# Designing a minibinder against a Caulobacteraceae BLUF domain protein

The target is a BLUF domain-containing protein from Caulobacteraceae: MSTSPRTLHRLLYRSRQTPETAADLDFAVRQIIGTAIRCNREAGLTGLLLTAQGHFIQALEGNIDAVRGAYARISMDPRHHDLQIFSQGPAERRLFGEWNMCASSLAPSDKSILAVLDGKGDFNPKALTATSALRLLTTVADIQRRTALSALVG

The starting binder is: MQKELIEFFLELFKMLEKKKGKDYSEIIKKLEKALNSEISDEEFQELVRAAKKAAFDAAGGDPYSLHAFILRNDPKLKKLFQEYVKKLNQ

In silico complex, binder last:
């Protein structure tokens, strides 16, 4: 959450999960999220982590120094490698401000989410552009919001 | 450049040898060689992957333990990590 007129920064990246991580992904994600929520709360960071086809795809938002520091820590995490930044720079508003970090997974069978990218349903994390990665992450975020709202009213 | 990350890992494993009493000489030799000669991007990625795995295991397989170890145990190690962070954002 921003509490003053500061430049908001957003960073989007992908990485490859190690085979060991992919083999026990639910456990790895729970550990990653536990750390991320604590660290991000202290640093004023928000974001979303997506797992798909042996990759992590993540957005981080907050003060520029905080985002850069978090990415450096993430780059040292041995559960993934081959990190590639899609984009980073100033952002007008938080797009994932509800979460210090939220995790979601994307199965090959999630055709409605995959159709957001190009309408063909095939998904390759390495083929994402900065624009398509952001669109994918915001689509997942919208679904998470609606799911949480439905649970509250249902 | 990757030089700052190699220097960081080199200092990390020297510290781990000292603190844990385990032999990390093989990865230390590889890191020293990489610091003093040109290596391909593929060789660098393989070395970094091995270094991250070994460091994680040495720290007890706990993401907090490795990060805390970096920040708390040695001013030189903390400085090298901060220099890596600085270059990472350039």
């Amino acid at each position: 959450m921003s509490t003053s007129p500061r430049t908001l920064h957003r960073l989007l990246y992908r990485s490859r999960q190690t085979p060991e991580t992919a083999a026990d992904l639910d456990f790895a994600v729970r550990q990653i999220i536990g750390t991320a929520i604590r660290c991000n709360r202290e640093a004023g960071l928000t974001g979303l982590l997506l797992t798909a086809q042996g990759h992590f795809i993540q957005a981080l938002e907050g003060n520029i120094d905080a985002v850069r520091g978090a990415y450096a820590r993430i780059s040292m995490d041995p559960r993934h490698h081959d990190l590639q930044i899609f984009s980073q720079g100033p952002a007008e508003r938080r797009l994932f401000g509800e979460w210090n970090m939220c995790a979601s997974s994307l199965a090959p069978s999630d055709k409605s989410i995959l159709a957001v990218l190009d309408g063909k349903g095939d998904f390759n994390p390495k083929a994402l552009t900065a624009t398509s990665a952001l669109r994918l992450l915001t689509t997942v975020a919208d679904i998470q919001r609606r799911t949480a709202l439905s649970a509250l009213v249902g | 450049m990757q030089k700052e990350l190699i220097e960081f890992f080199l200092e990390l494993f020297k510290m781990l040898e000292k603190k844990k009493g385990k032999d990390y000489s093989e990865i230390i030799k590889k890191l020293e060689k990489a610091l003093n000669s040109e290596i391909s991007d593929e060789e660098f990625q393989e070395l970094v992957r091995a270094a991250k795995k070994a460091a994680f295991d040495a720290a007890g397989g706990d993401p907090y333990s490795l990060h805390a170890f970096i920040l708390r145990n040695d001013p030189k190690l903390k400085k090298l990590f901060q220099e890596y962070v600085k270059k990472l954002n350039q």

All structures and binding effects here are computed rather than measured, so they may be mistaken.

1. The first mutant changes the binder's Phe56 to Leu, in helix 3, and is predicted to bind worse than the starting design, which is our template. Leucine keeps the position hydrophobic but gives up a flat aromatic ring. Neither design docks reliably in the model, so contacts cannot explain the difference.

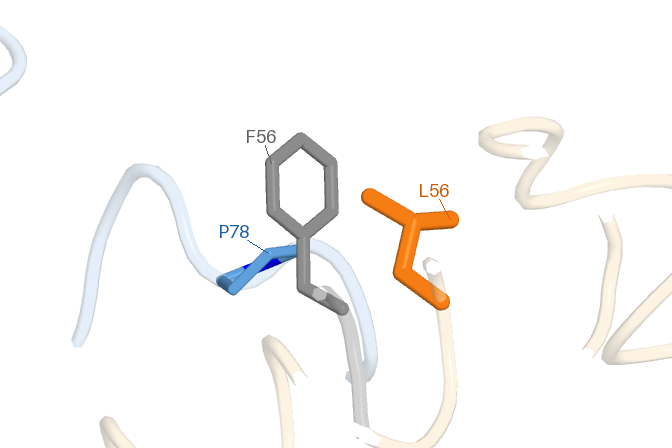
Phe56 to Leu near the target's Pro78, with the old side chain in gray, the new one in orange and target residues in blue. Dashes in these pictures mark polar contacts in a single prediction; the description keeps to bonds found in a majority of the models.

2. Val85 to His, in the binder's helix 5, underperforms in silico. A compact, branched side chain becomes a larger polar ring. The binder's placement stays uncertain, so the cause is unclear, and valine stays.

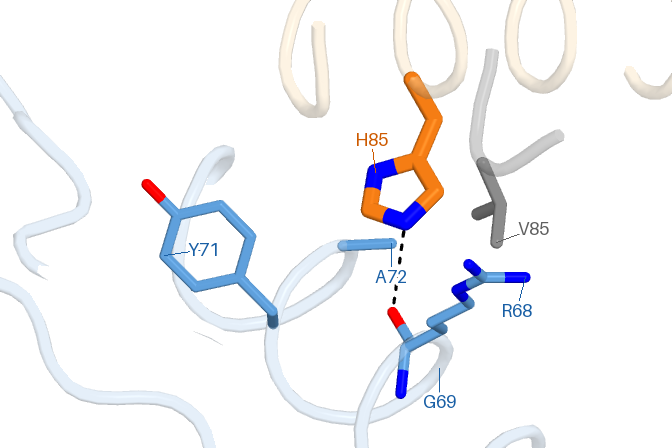
Val85 to His, with the target's Arg68, Gly69, Tyr71 and Ala72.

3. One turn along the same helix, Leu88 to Tyr is disfavored by the calculation. Tyrosine is bulkier and adds a hydroxyl, but there is no dependable complex in which to judge its fit. The template keeps leucine.

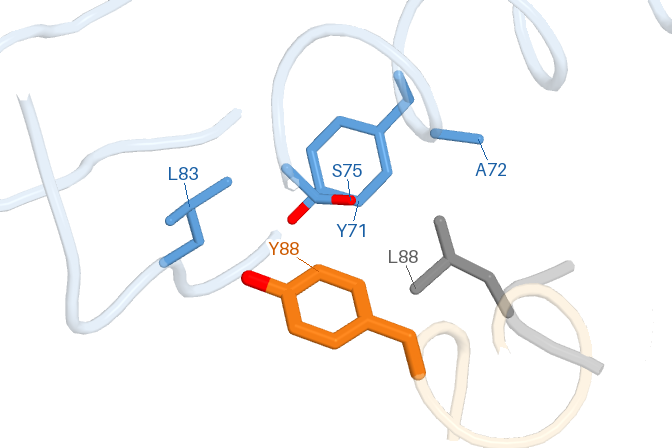
Leu88 to Tyr, with the target's Tyr71, Ala72, Ser75 and Leu83.

4. Together, Leu5 to Tyr in the binder's helix 1 and His67 to Asp in helix 4 are predicted to be harmful. One adds a ring and the other a negative charge. The docking remains unresolved, and neither change can be blamed individually. Both are dropped.

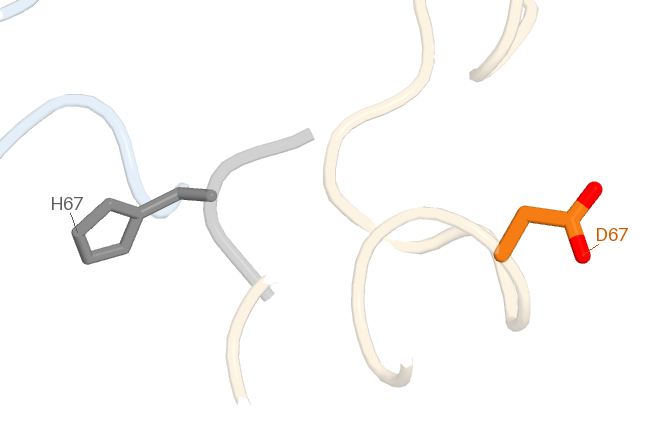
His67 to Asp, with the old binder laid onto the new pose and no target residue near enough to draw.

5. The binder's Phe56 to Tyr comes with Phe81 to Asp in helix 5, and the mutant is predicted to bind worse. Replacing a hydrophobic ring with a charge is chemically the more drastic step, but the pairing and the uncertain placement leave the cause open. Both phenylalanines stay.

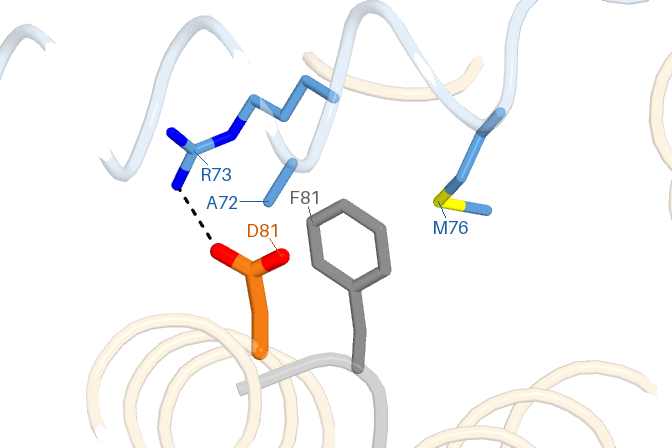
Phe81 to Asp, with the target's Ala72, Arg73 and Met76.

6. Asn89 to Leu, near the end of the binder's helix 5, outperforms the template by a wide margin in silico. The model now settles on a binding pose. Leu89 lies against the target's Arg68 and Tyr71, and its backbone hydrogen-bonds to the target's Gln88. An aromatic ring and the carbon stem of an arginine offer a greasy surface, which probably suits leucine better than a polar amide. This mutant becomes the template.

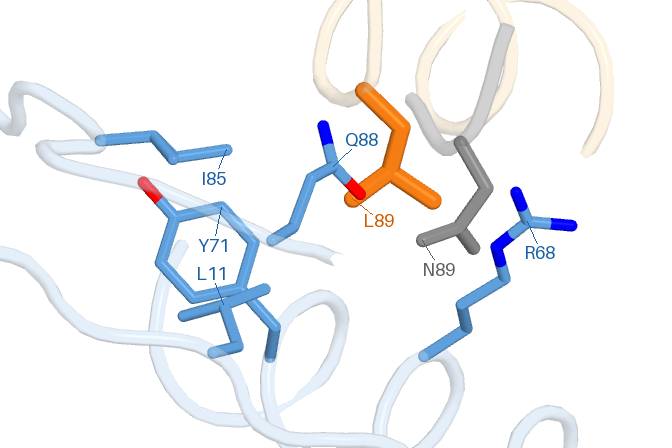
Asn89 to Leu, with the target's Leu11, Arg68, Tyr71, Ile85 and Gln88.

7. The next mutant combines the binder's Glu4 to Val in helix 1 with Pro63 to Trp in helix 4, and is predicted to bind better. Position 4 has no lasting contact with the target in either form. Pro63 only grazes the target's Arg73, Asp77 and Arg79, whereas Trp63 rests on its Met76, a good partner for a broad ring.

Other contacts shift too. The binder's Phe56 now meets the target's Arg79, its Tyr84 meets Ala72, and its Asp62 forms a salt bridge with Arg38. It loses a salt bridge from its Arg49 to the target's Glu20, the contact of its Leu88 with Ser75, and the bond from its Leu89 backbone to Gln88. Tryptophan is a plausible contributor, but neither change is tested alone. Both enter the template.

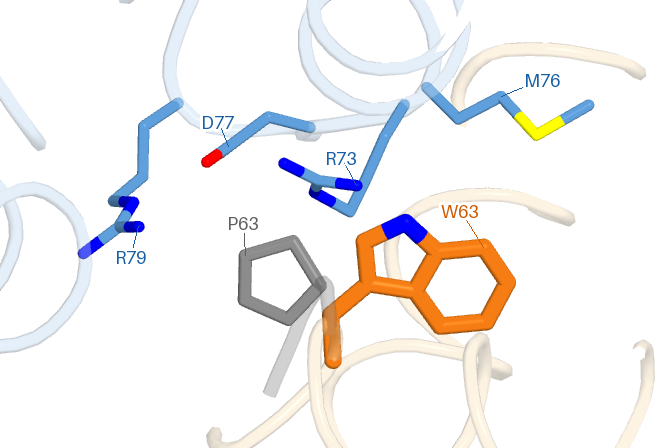
Pro63 to Trp, with the target's Arg73, Met76, Asp77 and Arg79.

8. Changing the binder's Leu88 to Ile is strongly disfavored by the calculation. Both isomers touch the target's Tyr71 and Ala72. Nearby, the binder's Tyr84 loses the target's Ala72, and its Leu89 backbone switches hydrogen-bond partners from the target's Arg68 to Gln88. Isoleucine branches closer to the backbone, which may alter how helix 5 sits. Leucine is retained.

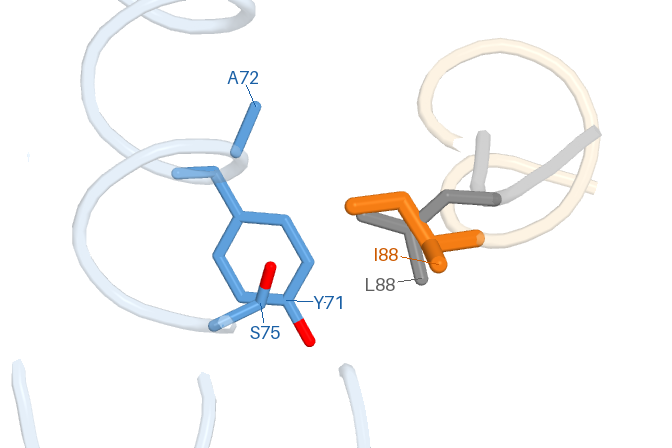
Leu88 to Ile, with the target's Tyr71, Ala72 and Ser75.

9. With Leu88 to Glu, the binder is predicted to bind much worse. Leucine covers the target's Tyr71 and Ala72, while the glutamate mutant has no reliable docking. A carboxylate pressed onto this largely nonpolar patch would probably shed water with little in return. The change is discarded.

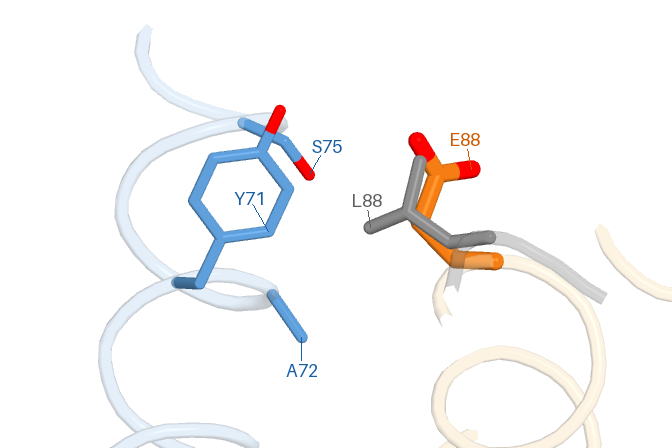
Leu88 to Glu, with the target's Tyr71, Ala72 and Ser75.

10. Leu5 to Asp and Phe8 to Pro, both in the binder's helix 1, are predicted to be very harmful as a pair. In the template, Leu5 brushes the target's Met76 and Phe8 sits firmly against it, but the mutant's placement is uncertain. Two hydrophobic side chains disappear, and proline may also disrupt the helix. The effects cannot be separated, and neither change is kept.

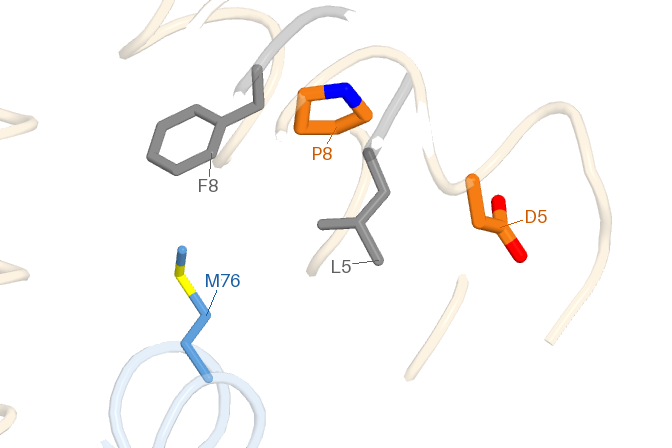
Phe8 to Pro and Leu5 to Asp, with the target's Met76.

11. Tyr84 to Asp, in the binder's helix 5, underperforms badly in silico. The tyrosine covers the target's Ala72 and Met76 and hydrogen-bonds to its Ser75. With aspartate, the model no longer places the binder with confidence. A short, charged side chain can accept hydrogen bonds, but probably cannot replace the ring's reach and nonpolar surface. Tyrosine stays.

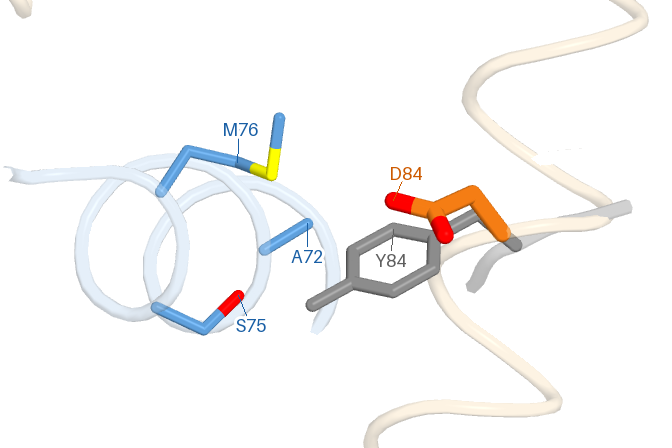
Tyr84 to Asp, with the target's Ala72, Ser75 and Met76.

12. The calculation heavily disfavors the binder's Phe81 to Arg. The phenylalanine lies on the target's Ala72 and Met76, and replacing it leaves no trustworthy pose. Both charges tried here, aspartate in the earlier pair and arginine alone, accompany a predicted loss, suggesting that the site needs a hydrophobic group. The template is unchanged.

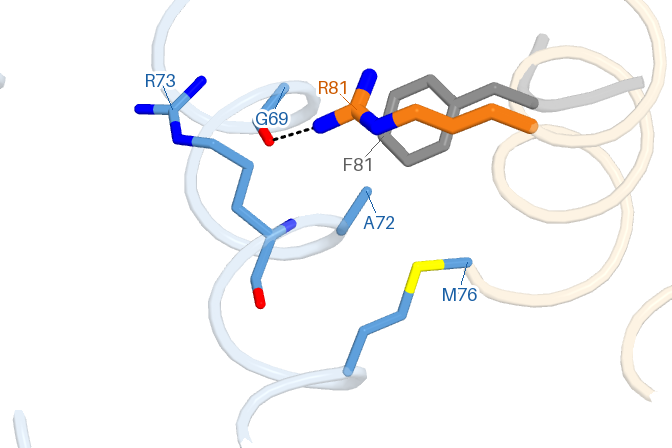
Phe81 to Arg, with the target's Gly69, Ala72, Arg73 and Met76.

13. The binder's Leu88 to Phe is predicted to bind far worse. The ring still touches the target's Tyr71 and Ala72. However, the binder's Tyr64 loses its contact with the target's Cys39 and its hydrogen bond to Glu42, and the binder's Leu89 loses its backbone bond to the target's Arg68. Extra bulk may shift the whole binder. With Tyr, Ile, Glu and Phe all disfavored, position 88 seems to need leucine's shape as well as its hydrophobicity, and leucine remains.

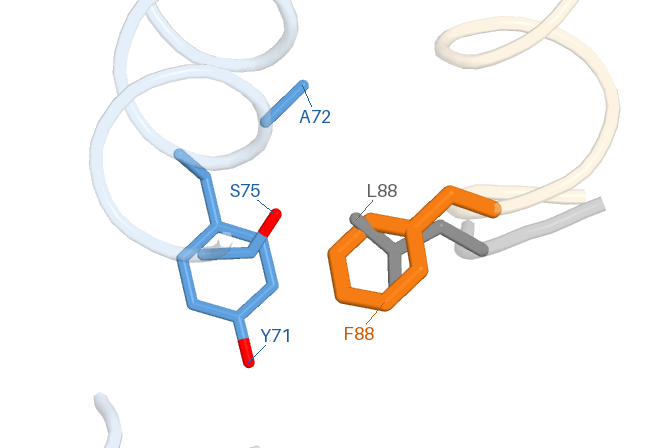
Leu88 to Phe, with the target's Tyr71, Ala72 and Ser75.

14. A mutant carrying Lys53 to Trp in the binder's helix 3 and Asp62 to Trp in the following loop underperforms in silico. Trp53 leans on the target's Pro78, which lysine only skims. Trp62 gives up the salt bridge to the target's Arg38 for glancing contacts with Gln31, Thr35 and Arg38. The binder's Tyr64 also loses its hydrogen bond to the target's Glu42. The lost charge pair may outweigh the new packing, though neither change is isolated. Both are left behind.

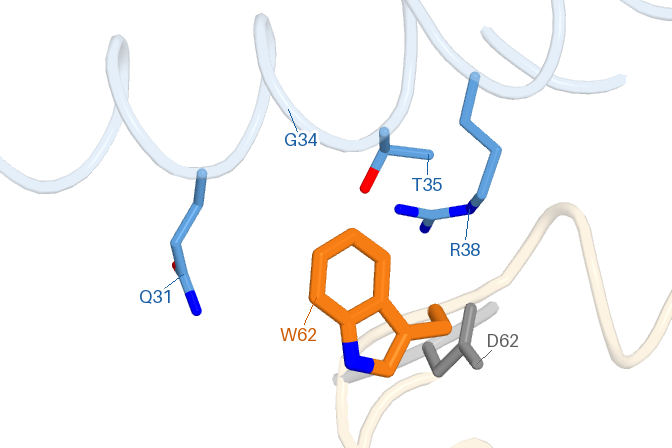
Asp62 to Trp, with the target's Gln31, Gly34, Thr35 and Arg38.

15. His67 to Tyr, in the binder's helix 4, is predicted to be harmless but no real help. Both rings lie against the target's Arg73, and tyrosine also reaches its Met76. Meanwhile, the hydrogen bonds from the binder's Tyr64 and Leu89 to the target's Glu42 and Arg68, respectively, disappear. Gains and losses may cancel, or those bonds may matter little, which is reason for caution in using them to explain other mutants. The template keeps histidine.

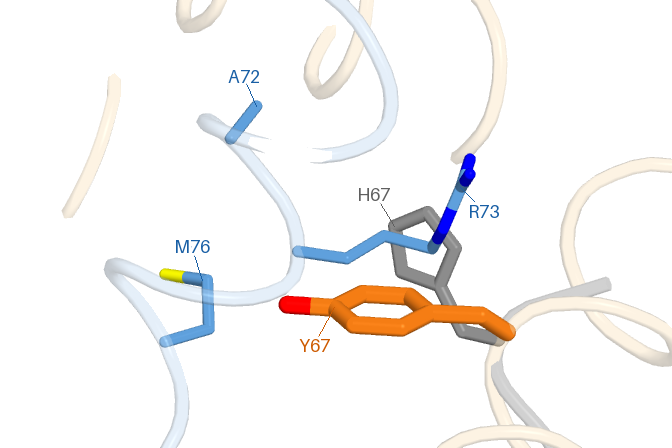
His67 to Tyr, with the target's Ala72, Arg73 and Met76.

16. Val85 to Thr in the binder is strongly favored by the calculation. Both side chains touch the target's Arg68 and Ala72, so the contacts do not explain the gain. Threonine keeps valine's shape while exchanging a methyl for a hydroxyl, which might be more comfortable beside a charged arginine. Histidine was disfavored here in the starting design, so polarity alone seems insufficient, and small size may matter too. Thr85 joins the template.

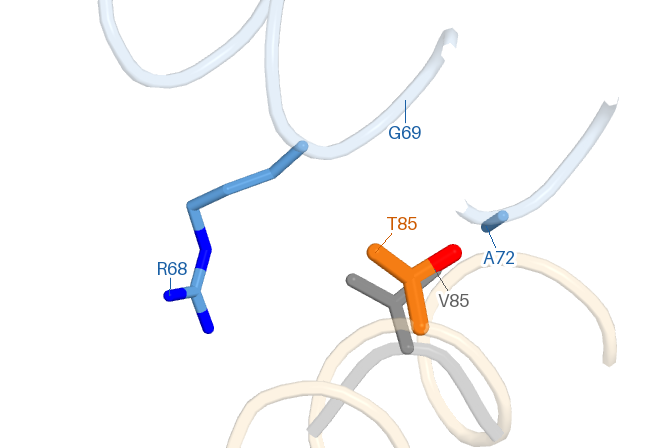
Val85 to Thr, with the target's Arg68, Gly69 and Ala72.

17. Lys22 to Val, in a binder loop, leaves predicted binding about the same. Neither side chain makes a consistent contact with the target, which probably explains why removing the charge matters so little. Lysine stays.

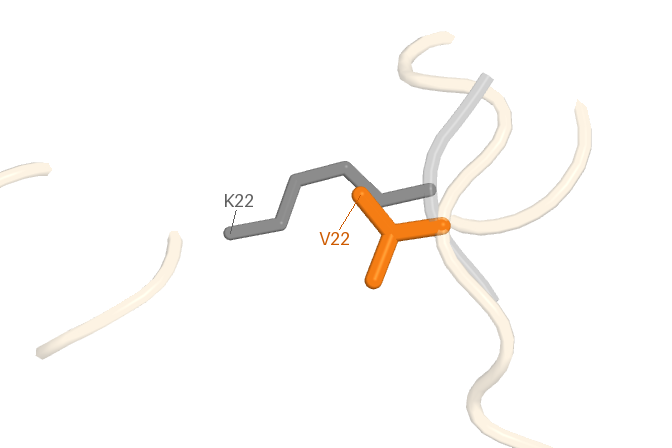
Lys22 to Val, with no target residue within drawing distance.

18. Tyr64 to Ile, in the binder's helix 4, is predicted to be very harmful. Tyrosine spans the target's Thr35, Ala36, Cys39 and Arg73, while isoleucine keeps only Thr35 and Cys39. The binder's neighboring Trp63 also loses its packing against the target's Arg73. The long, flat ring appears to bridge two target helices in a way the shorter side chain cannot. The change is rejected.

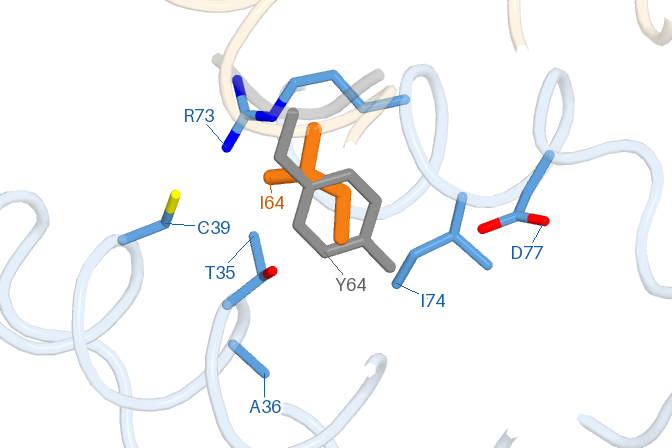
Tyr64 to Ile, with the target's Thr35, Ala36, Cys39, Arg73, Ile74 and Asp77.

The best design overall is mutant 16, which carries Glu4 to Val, Pro63 to Trp, Val85 to Thr and Asn89 to Leu. It is predicted to bind far better than the start, with a confidently modelled interface.

Its sequence is: MQKVLIEFFLELFKMLEKKKGKDYSEIIKKLEKALNSEISDEEFQELVRAAKKAAFDAAGGDWYSLHAFILRNDPKLKKLFQEYTKKLLQ

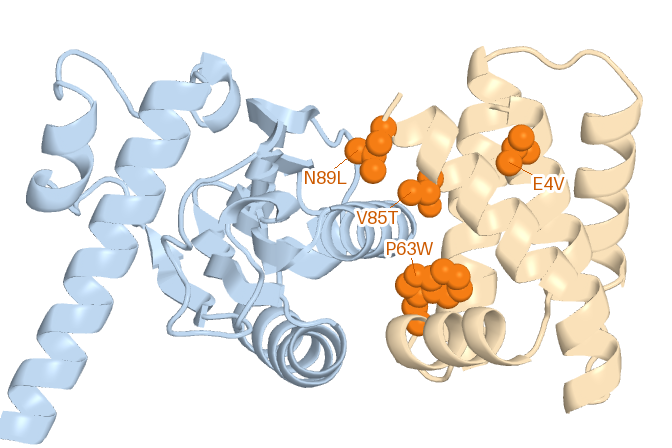
The final complex, with the target in pale blue, the binder in pale orange and the side chains that differ from the start as orange spheres.

For this target, the predictions favor hydrophobic coverage of the helix running from its Arg68 to Met76. The binder's helix 5 supplies much of it, with aromatic rings at 81 and 84 over the target's Ala72 and Met76, and a hydrogen bond from Tyr84 to the target's Ser75. The same helix does best with a small threonine at 85, leucine at 88 against the target's Tyr71 and Ala72, and leucine at 89 against its Arg68 and Tyr71.

On helix 4, the predictions favor a tyrosine at 64 reaching from the target's Thr35 and Cys39 to its Arg73, while histidine or tyrosine serves at 67. Several other binder residues complete the modelled interface, though their individual worth is less certain. Phe8 and Trp63 meet the target's Met76, Lys52 and Phe56 lie against its Pro78, and Asp62 and Ser65 give its Arg38 polar partners.

The calculations argue against charges at binder positions 81, 84 and 88, against a different shape at 88 even when it is hydrophobic, and against trading the ring at 64 for a shorter branched side chain. More tentatively, since the evidence comes from paired changes, they also discourage proline at 8 and giving up the acid at 62.